# Fitting a helical minibinder to a fungal BTB protein

The starting design is a 64-residue helical minibinder with no settled place on its target, a BTB domain-containing protein from the Fusarium fujikuroi species complex. Every structure here, and every gain, loss or tie, is a computational estimate rather than a measurement.

The target sequence, which may be one domain of the protein: MDFEPAVVKAMTLFLYCFDYESPADSSAMMFHAKVYQIADKYDIEALKRLAAMKYRTSIEAGWEMDSFPDAIALAYTITPSGDRGLRDIAVEITLKRLGKLMTQDTFCGMMRDNPEIAADIIRLTNRTCERVREYKCRTCTRVFLLGFPEFEEPYQLHYCPCCDTHHSSWRPEAGR

The starting binder: MDEKLKKAFVEALAEGEEALGKNTGMSKAEKLEVFRSVRKQLAKSGLFKELGDEFDRIEERLAA

Computed backbone of the complex, before any changes:
Amino acid sequence: MDFEPAVVKAMTLFLYCFDYESPADSSAMMFHAKVYQIADKYDIEALKRLAAMKYRTSIEAGWEMDSFPDAIALAYTITPSGDRGLRDIAVEITLKRLGKLMTQDTFCGMMRDNPEIAADIIRLTNRTCERVREYKCRTCTRVFLLGFPEFEEPYQLHYCPCCDTHHSSWRPEAGR
Amino acid sequence: MDEKLKKAFVEALAEGEEALGKNTGMSKAEKLEVFRSVRKQLAKSGLFKELGDEFDRIEERLAA
């Protein structure tokens, strides 16, 4: 219900200027999440998209900052379960840095307090493992395991990692 | 609405009006149209009811 004055200013200025800036004396990650929230409340779809983009940029740059666990948790607090706009970003960036983040007491505490976030991370991890496929080189006949993100197809596999022979295409072995 | 939030909103409206006024690429009619769009969007929220006089004053300045 209650939005900070700076967040109200950001929404208002966006309506005039189609942009906003986070205040210098606050966490950018937290601020952009709150702008996403106010944009959703007032049905300003363009501001919602801009805030999500700025949220992504800020957590990519600031994942080591003290405010990072709070920014991840906030994405889940301020969005209903069907709104993945911030949650998918939060989970993606967290997974990239998970090894380091799990050494931090504050991050681990946040995960214990927010099991839904942990479940989403596990779900994304399982999806990545399911995309691992077995490939066989047509030249040296060696077999190797490769996984590609959903948006990157095996077309980027040009050279056998074992014999360095070039192939213009690769098919996974008949794995089912 | 909280008095702090109302004050911040009035200040943000004034800041937006100043930025709009400085835009040399827009005609007076175009600037007025932008403000009317801002006013329409904010009317959906109910905030308009508390700020109606302020919106009226801004619109008068842009039309002059």
């Amino acid at each position: 219900m209650d939005f900070e004055p700076a967040v109200v200013k950001a929404m208002t200025l966006f309506l005039y200027c189609f942009d906003y800036e986070s205040p210098a004396d606050s966490s950018a990650m937290m601020f952009h999440a709150k702008v996403y929230q106010i944009a959703d409340k007032y049905d300003i779809e363009a501001l919602k998209r801009l805030a999500a983009m700025k949220y992504r940029t800020s957590i990519e740059a600031g994942w080591e900052m003290d405010s990072f666990p709070d920014a991840i948790a906030l994405a889940y607090t301020i969005t209903p379960s069907g709104d993945r706009g911030l949650r998918d970003i939060a989970v993606e960036i967290t997974l990239k840095r998970l090894g380091k983040l799990m050494t931090q007491d504050t991050f681990c505490g946040m995960m214990r307090d927010n099991p839904e976030i942990a479940a989403d991370i596990i779900r994304l991890t399982n999806r990545t493992c399911e995309r691992v496929r077995e490939y066989k080189c047509r030249t040296c006949t060696r077999v190797f395991l490769l996984g590609f993100p959903e948006f990157e197809e095996p077309y980027q596999l040009h050279y056998c990692p074992c014999c360095d022979t070039h192939h213009s295409s690769w098919r996974p072995e008949a794995g089912r | 609405m909280d008095e702090k939030l109302k004050k911040a909103f009035v200040e943000a409206l004034a800041e937006g009006e100043e930025a709009l006024g400085k835009n040399t690429g827009m005609s007076k009619a175009e600037k007025l149209e932008v403000f009317r769009s801002v006013r329409k969007q904010l009317a959906k929220s109910g905030l308009f009811k508390e700020l109606g006089d302020e919106f009226d004053r801004i619109e008068e300045r842009l039309a002059a």

Each variant is made from the best design so far, called the reference, and compared with it. Substitutions always refer to the binder.

## Along helices 1 and 2

The first variant, A12R/V38M, lengthens Ala12 in helix 1 and Val38 in helix 2, neither of which has a defined partner on the target. It ranks worse than the starting design. The binder's placement stays uncertain, so contacts cannot explain the drop.

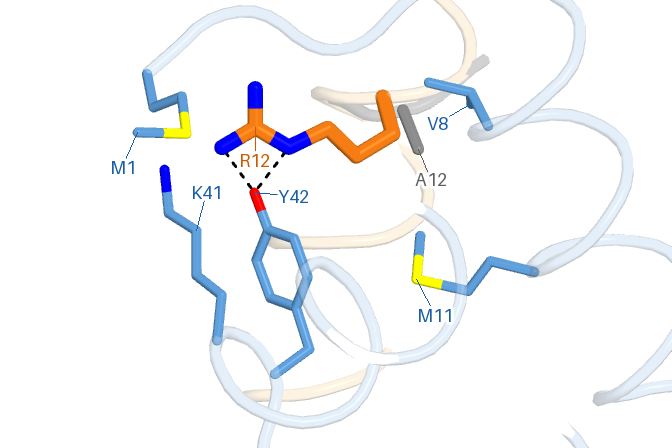
A12R near target Val8, Met11 and Tyr42, with the old binder overlaid on the new pose, the old side chain in gray, the new one in orange and target residues in blue. These views use one predicted model apiece and draw its polar contacts as dashes; the text goes by what most predictions agree on, which may be fewer bonds.

E15F trades the negative charge of Glu15, in helix 1, for an aromatic ring. The result ranks worse. The added hydrophobic surface does not settle the binder on any one site.

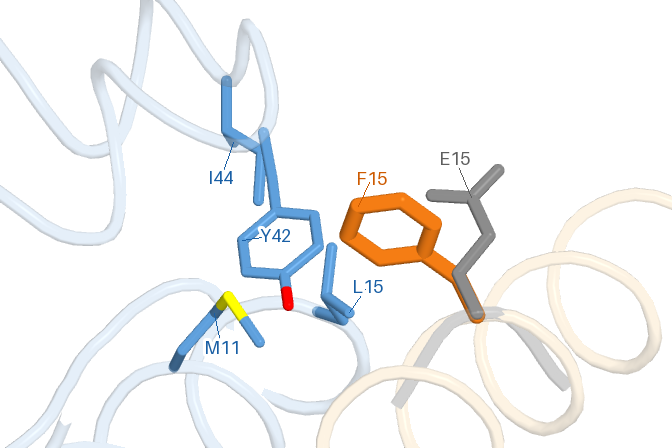
E15F beside target Met11, Leu15, Tyr42 and Ile44, with the old binder overlaid on the new pose.

One position along, G16L gives Gly16 a side chain. The ranking is essentially unchanged, and the starting design remains the reference. Leucine generally favors a helix more than glycine does, but no reliable placement follows here.

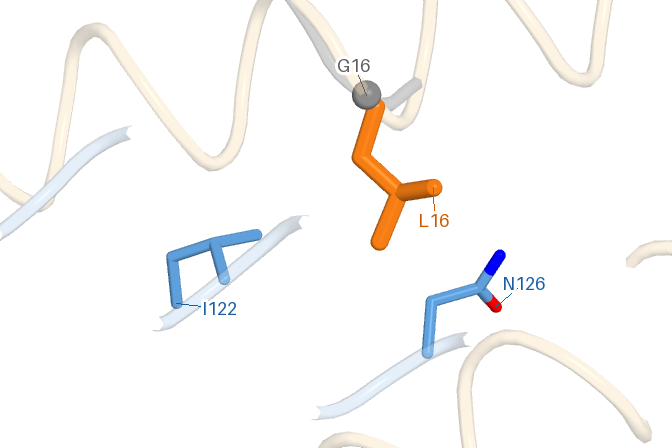
G16L near target Ile122 and Asn126, with the old binder overlaid on the new pose.

L5F/E17F puts aromatic rings toward both ends of helix 1, replacing Leu5 and Glu17. This pair ranks worse. Again there is no dependable interface from which to read a cause.

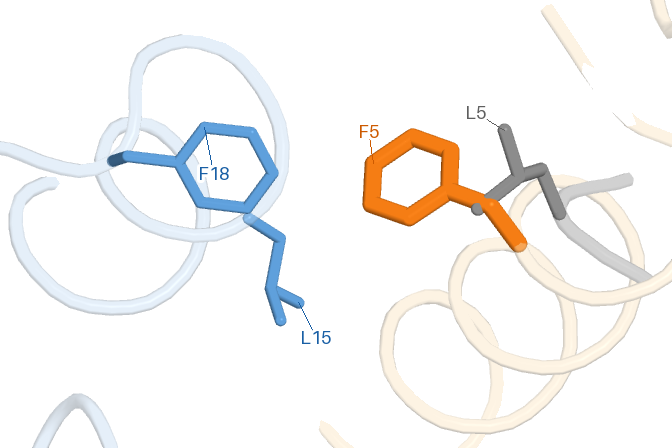
L5F near target Leu15 and Phe18, with the old binder overlaid on the new pose.

A8N/S45H swaps two small residues, Ala8 in helix 1 and Ser45 in helix 2, for larger polar ones. It ranks far better and becomes the reference. The binder now has a defined pose: Asn8 rests against target Pro5 and Val8, while His45 lies against target Tyr42 and hydrogen bonds to target Asp43. Histidine offers both a flat ring and a directional bond, which may help fix the orientation, though the two substitutions cannot be credited separately.

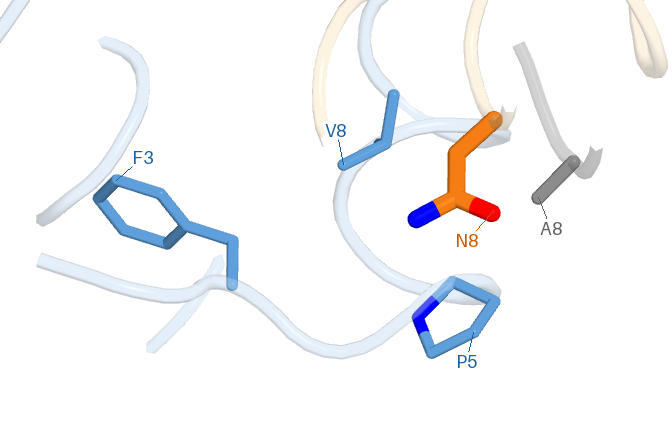
A8N with target Phe3, Pro5 and Val8.

## Charged edges and the patch around target Leu15

In this pose, binder Leu5 touches target Val8 and Tyr42, and Gln41 in helix 2 meets target Asp43. L5S/Q41R changes both and ranks far worse. The defined pose disappears, even though arginine could in principle pair with the aspartate. Losing leucine's hydrophobic contacts is a plausible cause, but the arginine may contribute too.

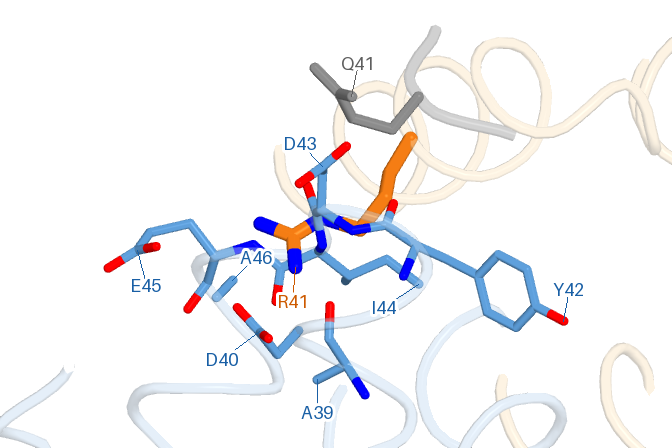
Q41R near target Tyr42, Asp43 and Glu45, with the variant overlaid on the earlier pose.

E15K/Q41K introduces two lysines. Binder Glu15 forms a salt bridge with target Lys9 and touches target Leu13, while Gln41 sits against target Asp43. The variant ranks far worse, and the binder can no longer be placed reliably. Reversing the charge opposite target Lys9 probably turns attraction into repulsion, although that change is not tested alone.

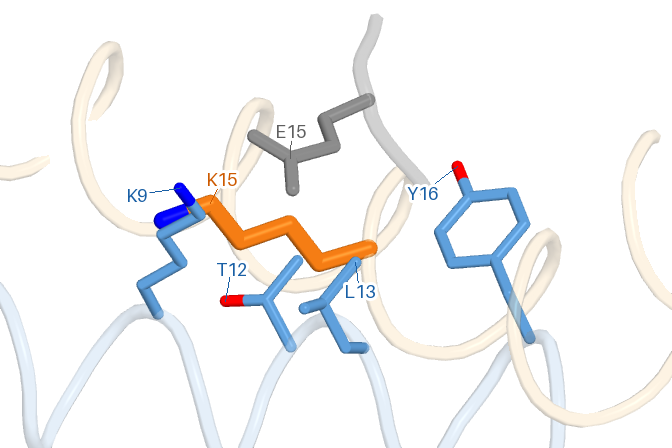
E15K with target Lys9, Thr12, Leu13 and Tyr16, with the variant overlaid on the earlier pose.

Next comes N23R/L42F. Asn23, in the loop after helix 1, hydrogen bonds to the backbone of target Cys17 and Phe18, and Leu42 in helix 2 contacts target Leu15. This combination ranks far worse. Arg23 bonds to the backbone of target Tyr16 instead, and Phe42 still reaches target Leu15, but the whole binder shifts. Its Leu13 gains contacts with target Thr12 and Tyr16, and its Val34 with Tyr16, while its Leu5 leaves target Val8 and Tyr42 and its Phe9 leaves Thr12. The larger side chains may not fit the earlier arrangement.

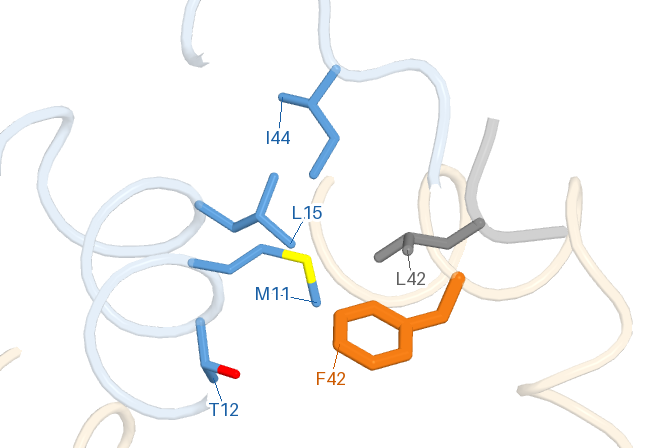
L42F among target Met11, Thr12, Leu15 and Ile44.

E17I/L42R replaces binder Glu17, which only grazes target Tyr16, along with the same leucine facing target Leu15. It ranks far worse than the reference, with no clear pose remaining. A charged arginine in a hydrophobic contact is the likelier problem, though the isoleucine cannot be ruled out.

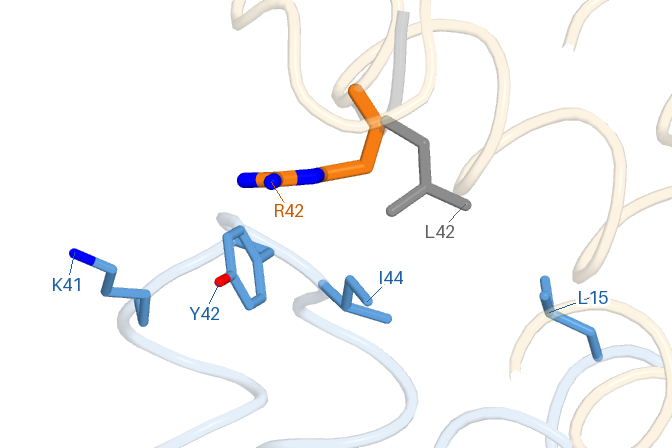
L42R near target Leu15, Lys41, Tyr42 and Ile44, with the variant overlaid on the earlier pose.

## Helix 1 against the target's N-terminal end

N8W/L13Q alters two helix 1 residues: Asn8, against target Pro5 and Val8, and Leu13, against target Tyr16. The variant ranks better, and both substitutions carry forward. Trp8 lies on target Pro5 and Gln13 keeps the contact with target Tyr16, while binder Phe9 loses touch with target Met11. Aromatic rings often sit well against proline, which could explain the gain, but glutamine's share is unknown.

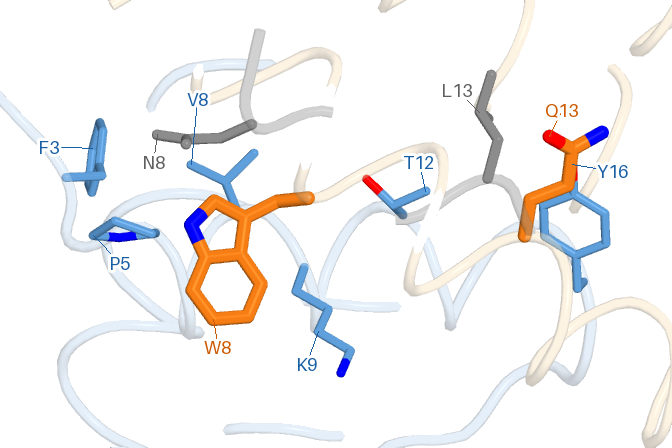
N8W/L13Q with target Phe3, Pro5, Val8, Lys9, Thr12 and Tyr16.

L5S now appears alone, shortening a leucine that touches target Val8 in this reference. The single substitution ranks far worse. Ser5 makes no consistent contact, and the effects spread: binder Glu15 parts from target Leu13, and binder Gly21 loses its backbone hydrogen bond with target Tyr16. Leu5 seems to anchor one end of helix 1, which would also fit the result for L5S/Q41R.

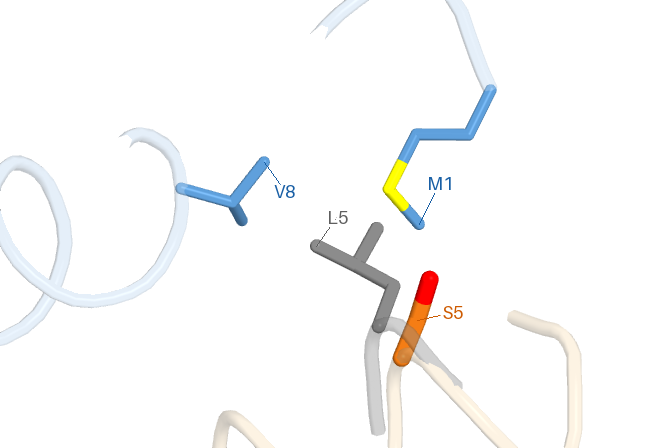
L5S beside target Met1 and Val8.

## The hydrophobic face of helix 2

V38I/L47M changes binder Val38, which contacts target Leu15 and Ile44, and Leu47, a loop residue resting on target Tyr42. Both swaps keep the hydrophobic character, yet the variant ranks far worse. Ile38 keeps its partners and adds target Phe14, and Met47 stays on Tyr42, but binder Val34 loses target Phe14 and Ala46. Isoleucine's extra carbon may crowd out its neighbor one turn away, or the flexible methionine may fit less well.

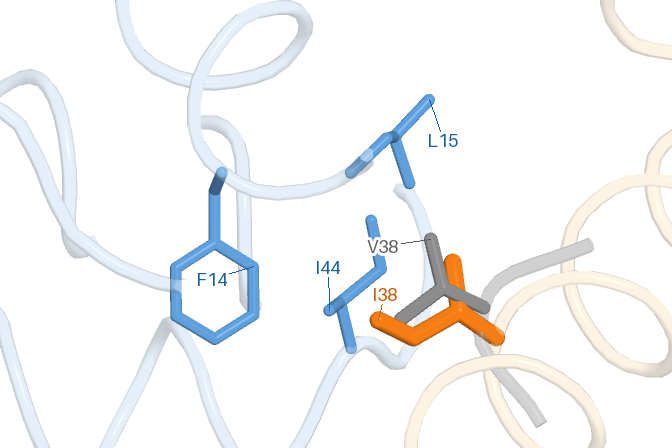
V38I against target Phe14, Leu15 and Ile44.

On the same face, Phe35 touches target Leu15 and Phe18, and Leu42 also touches Leu15. With F35L/L42I, the design ranks far worse and loses its defined pose. One substitution removes a ring and the other moves a branch closer to the backbone, suggesting that side-chain shape matters on this patch as well as hydrophobicity.

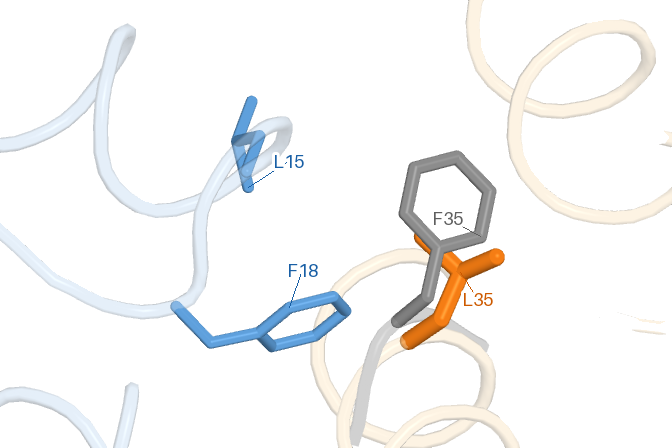
F35L with target Leu15 and Phe18.

## Around the rim of the interface

Ala19, at the end of helix 1, touches target Cys17. Substituting it with A19R gives a variant that ranks better and becomes the reference. Arg19 keeps that contact and reaches target Glu21 to form a salt bridge, the likely source of the gain. Farther up the helix, binder Trp8 also picks up target Glu4.

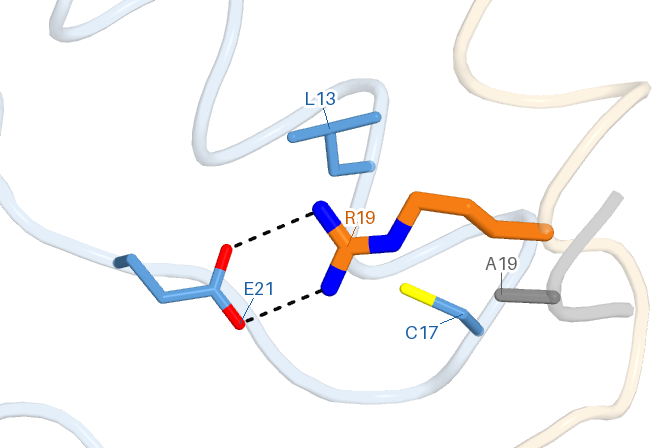
A19R with target Leu13, Cys17 and Glu21.

W8N/L20I restores asparagine in place of Trp8, which now covers target Glu4, Pro5 and Val8, and reshapes Leu20, a loop residue on target Tyr16. It ranks worse. Asn8 reaches only Pro5, Ile20 stays on Tyr16, and binder Glu15 ends up near the like charge of target Glu21. The smaller footprint supports a preference for tryptophan at position 8, though the second substitution leaves some doubt.

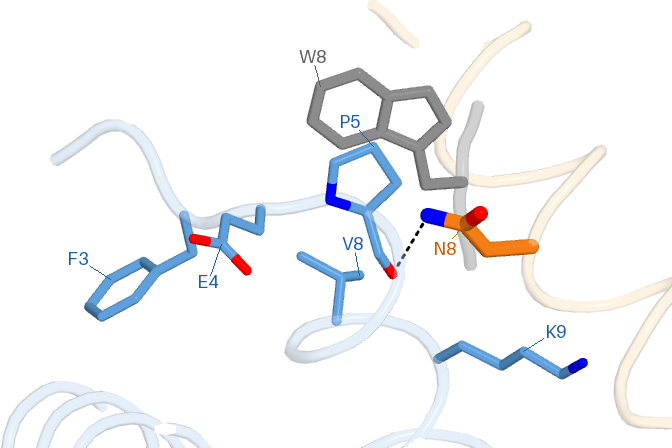
W8N with target Phe3, Glu4, Pro5, Val8 and Lys9.

K31L/L47V removes the charge of Lys31, which lies against target Phe18 from helix 2, and shortens Leu47 on target Tyr42. The pair ranks far worse. Both new residues keep those partners, but helix 1 rearranges its contacts. Binder Leu5 loses target Tyr42, Trp8 loses target Glu4, Phe9 gains target Tyr16, and the salt bridge to target Lys9 passes from binder Glu15 to Glu11. These distant changes may account for the drop, without showing which substitution is responsible.

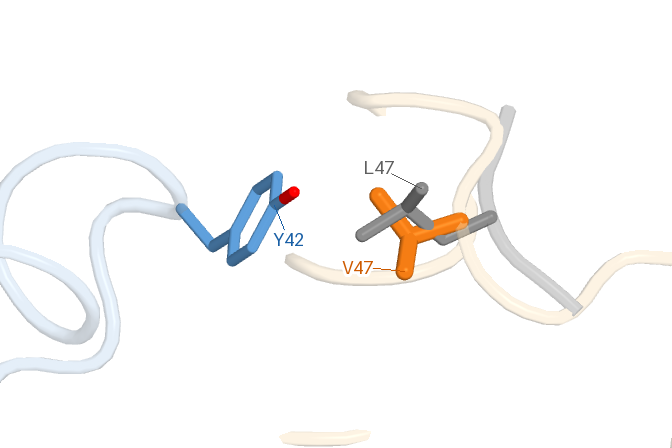
L47V beside target Tyr42.

## The interface as a whole

The best design is the A19R variant, which carries A8W/L13Q/A19R/S45H relative to the start. It ranks far better than the starting design, and its interface is predicted with confidence.

Its sequence: MDEKLKKWFVEAQAEGEERLGKNTGMSKAEKLEVFRSVRKQLAKHGLFKELGDEFDRIEERLAA

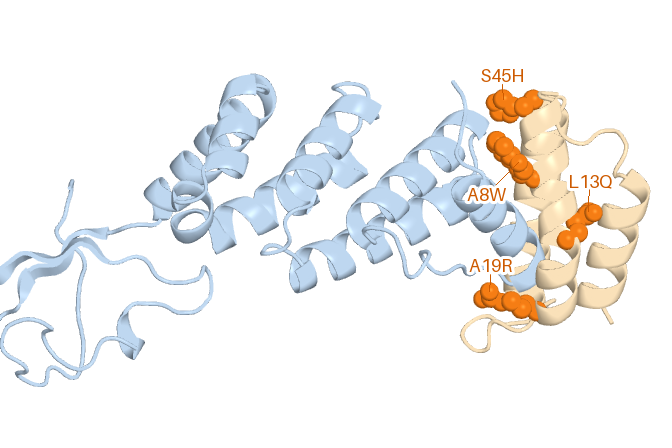
The final complex, with the target in pale blue, the binder in pale orange and the side chains that differ from the start as orange spheres.

The predictions favor a closely fitted hydrophobic center. Binder Phe9, Phe35, Val38, Leu42 and Phe55 surround target Leu15, while binder Met26, Lys31, Val34, Phe35 and Leu62 cover target Phe18. Beside them, binder Gly21 and Asn23 hydrogen bond to the target's backbone, and binder Glu54 to target Tyr16.

Around that center, they favor leucine at binder position 5 against target Val8 and Tyr42, and arginine at 19 opposite target Glu21. With less certainty, they also favor a broad aromatic ring at 8 over target Pro5, glutamate at 15 opposite target Lys9, and histidine at 45 beside target Tyr42 and Asp43.

They disfavor a small polar residue at position 5 and, judging from paired substitutions, positive charge at 15, 41 or 42. Reshaping the hydrophobic side chains at 35, 38, 42 and 47 also looks risky, since variants with even conservative swaps there rank far worse.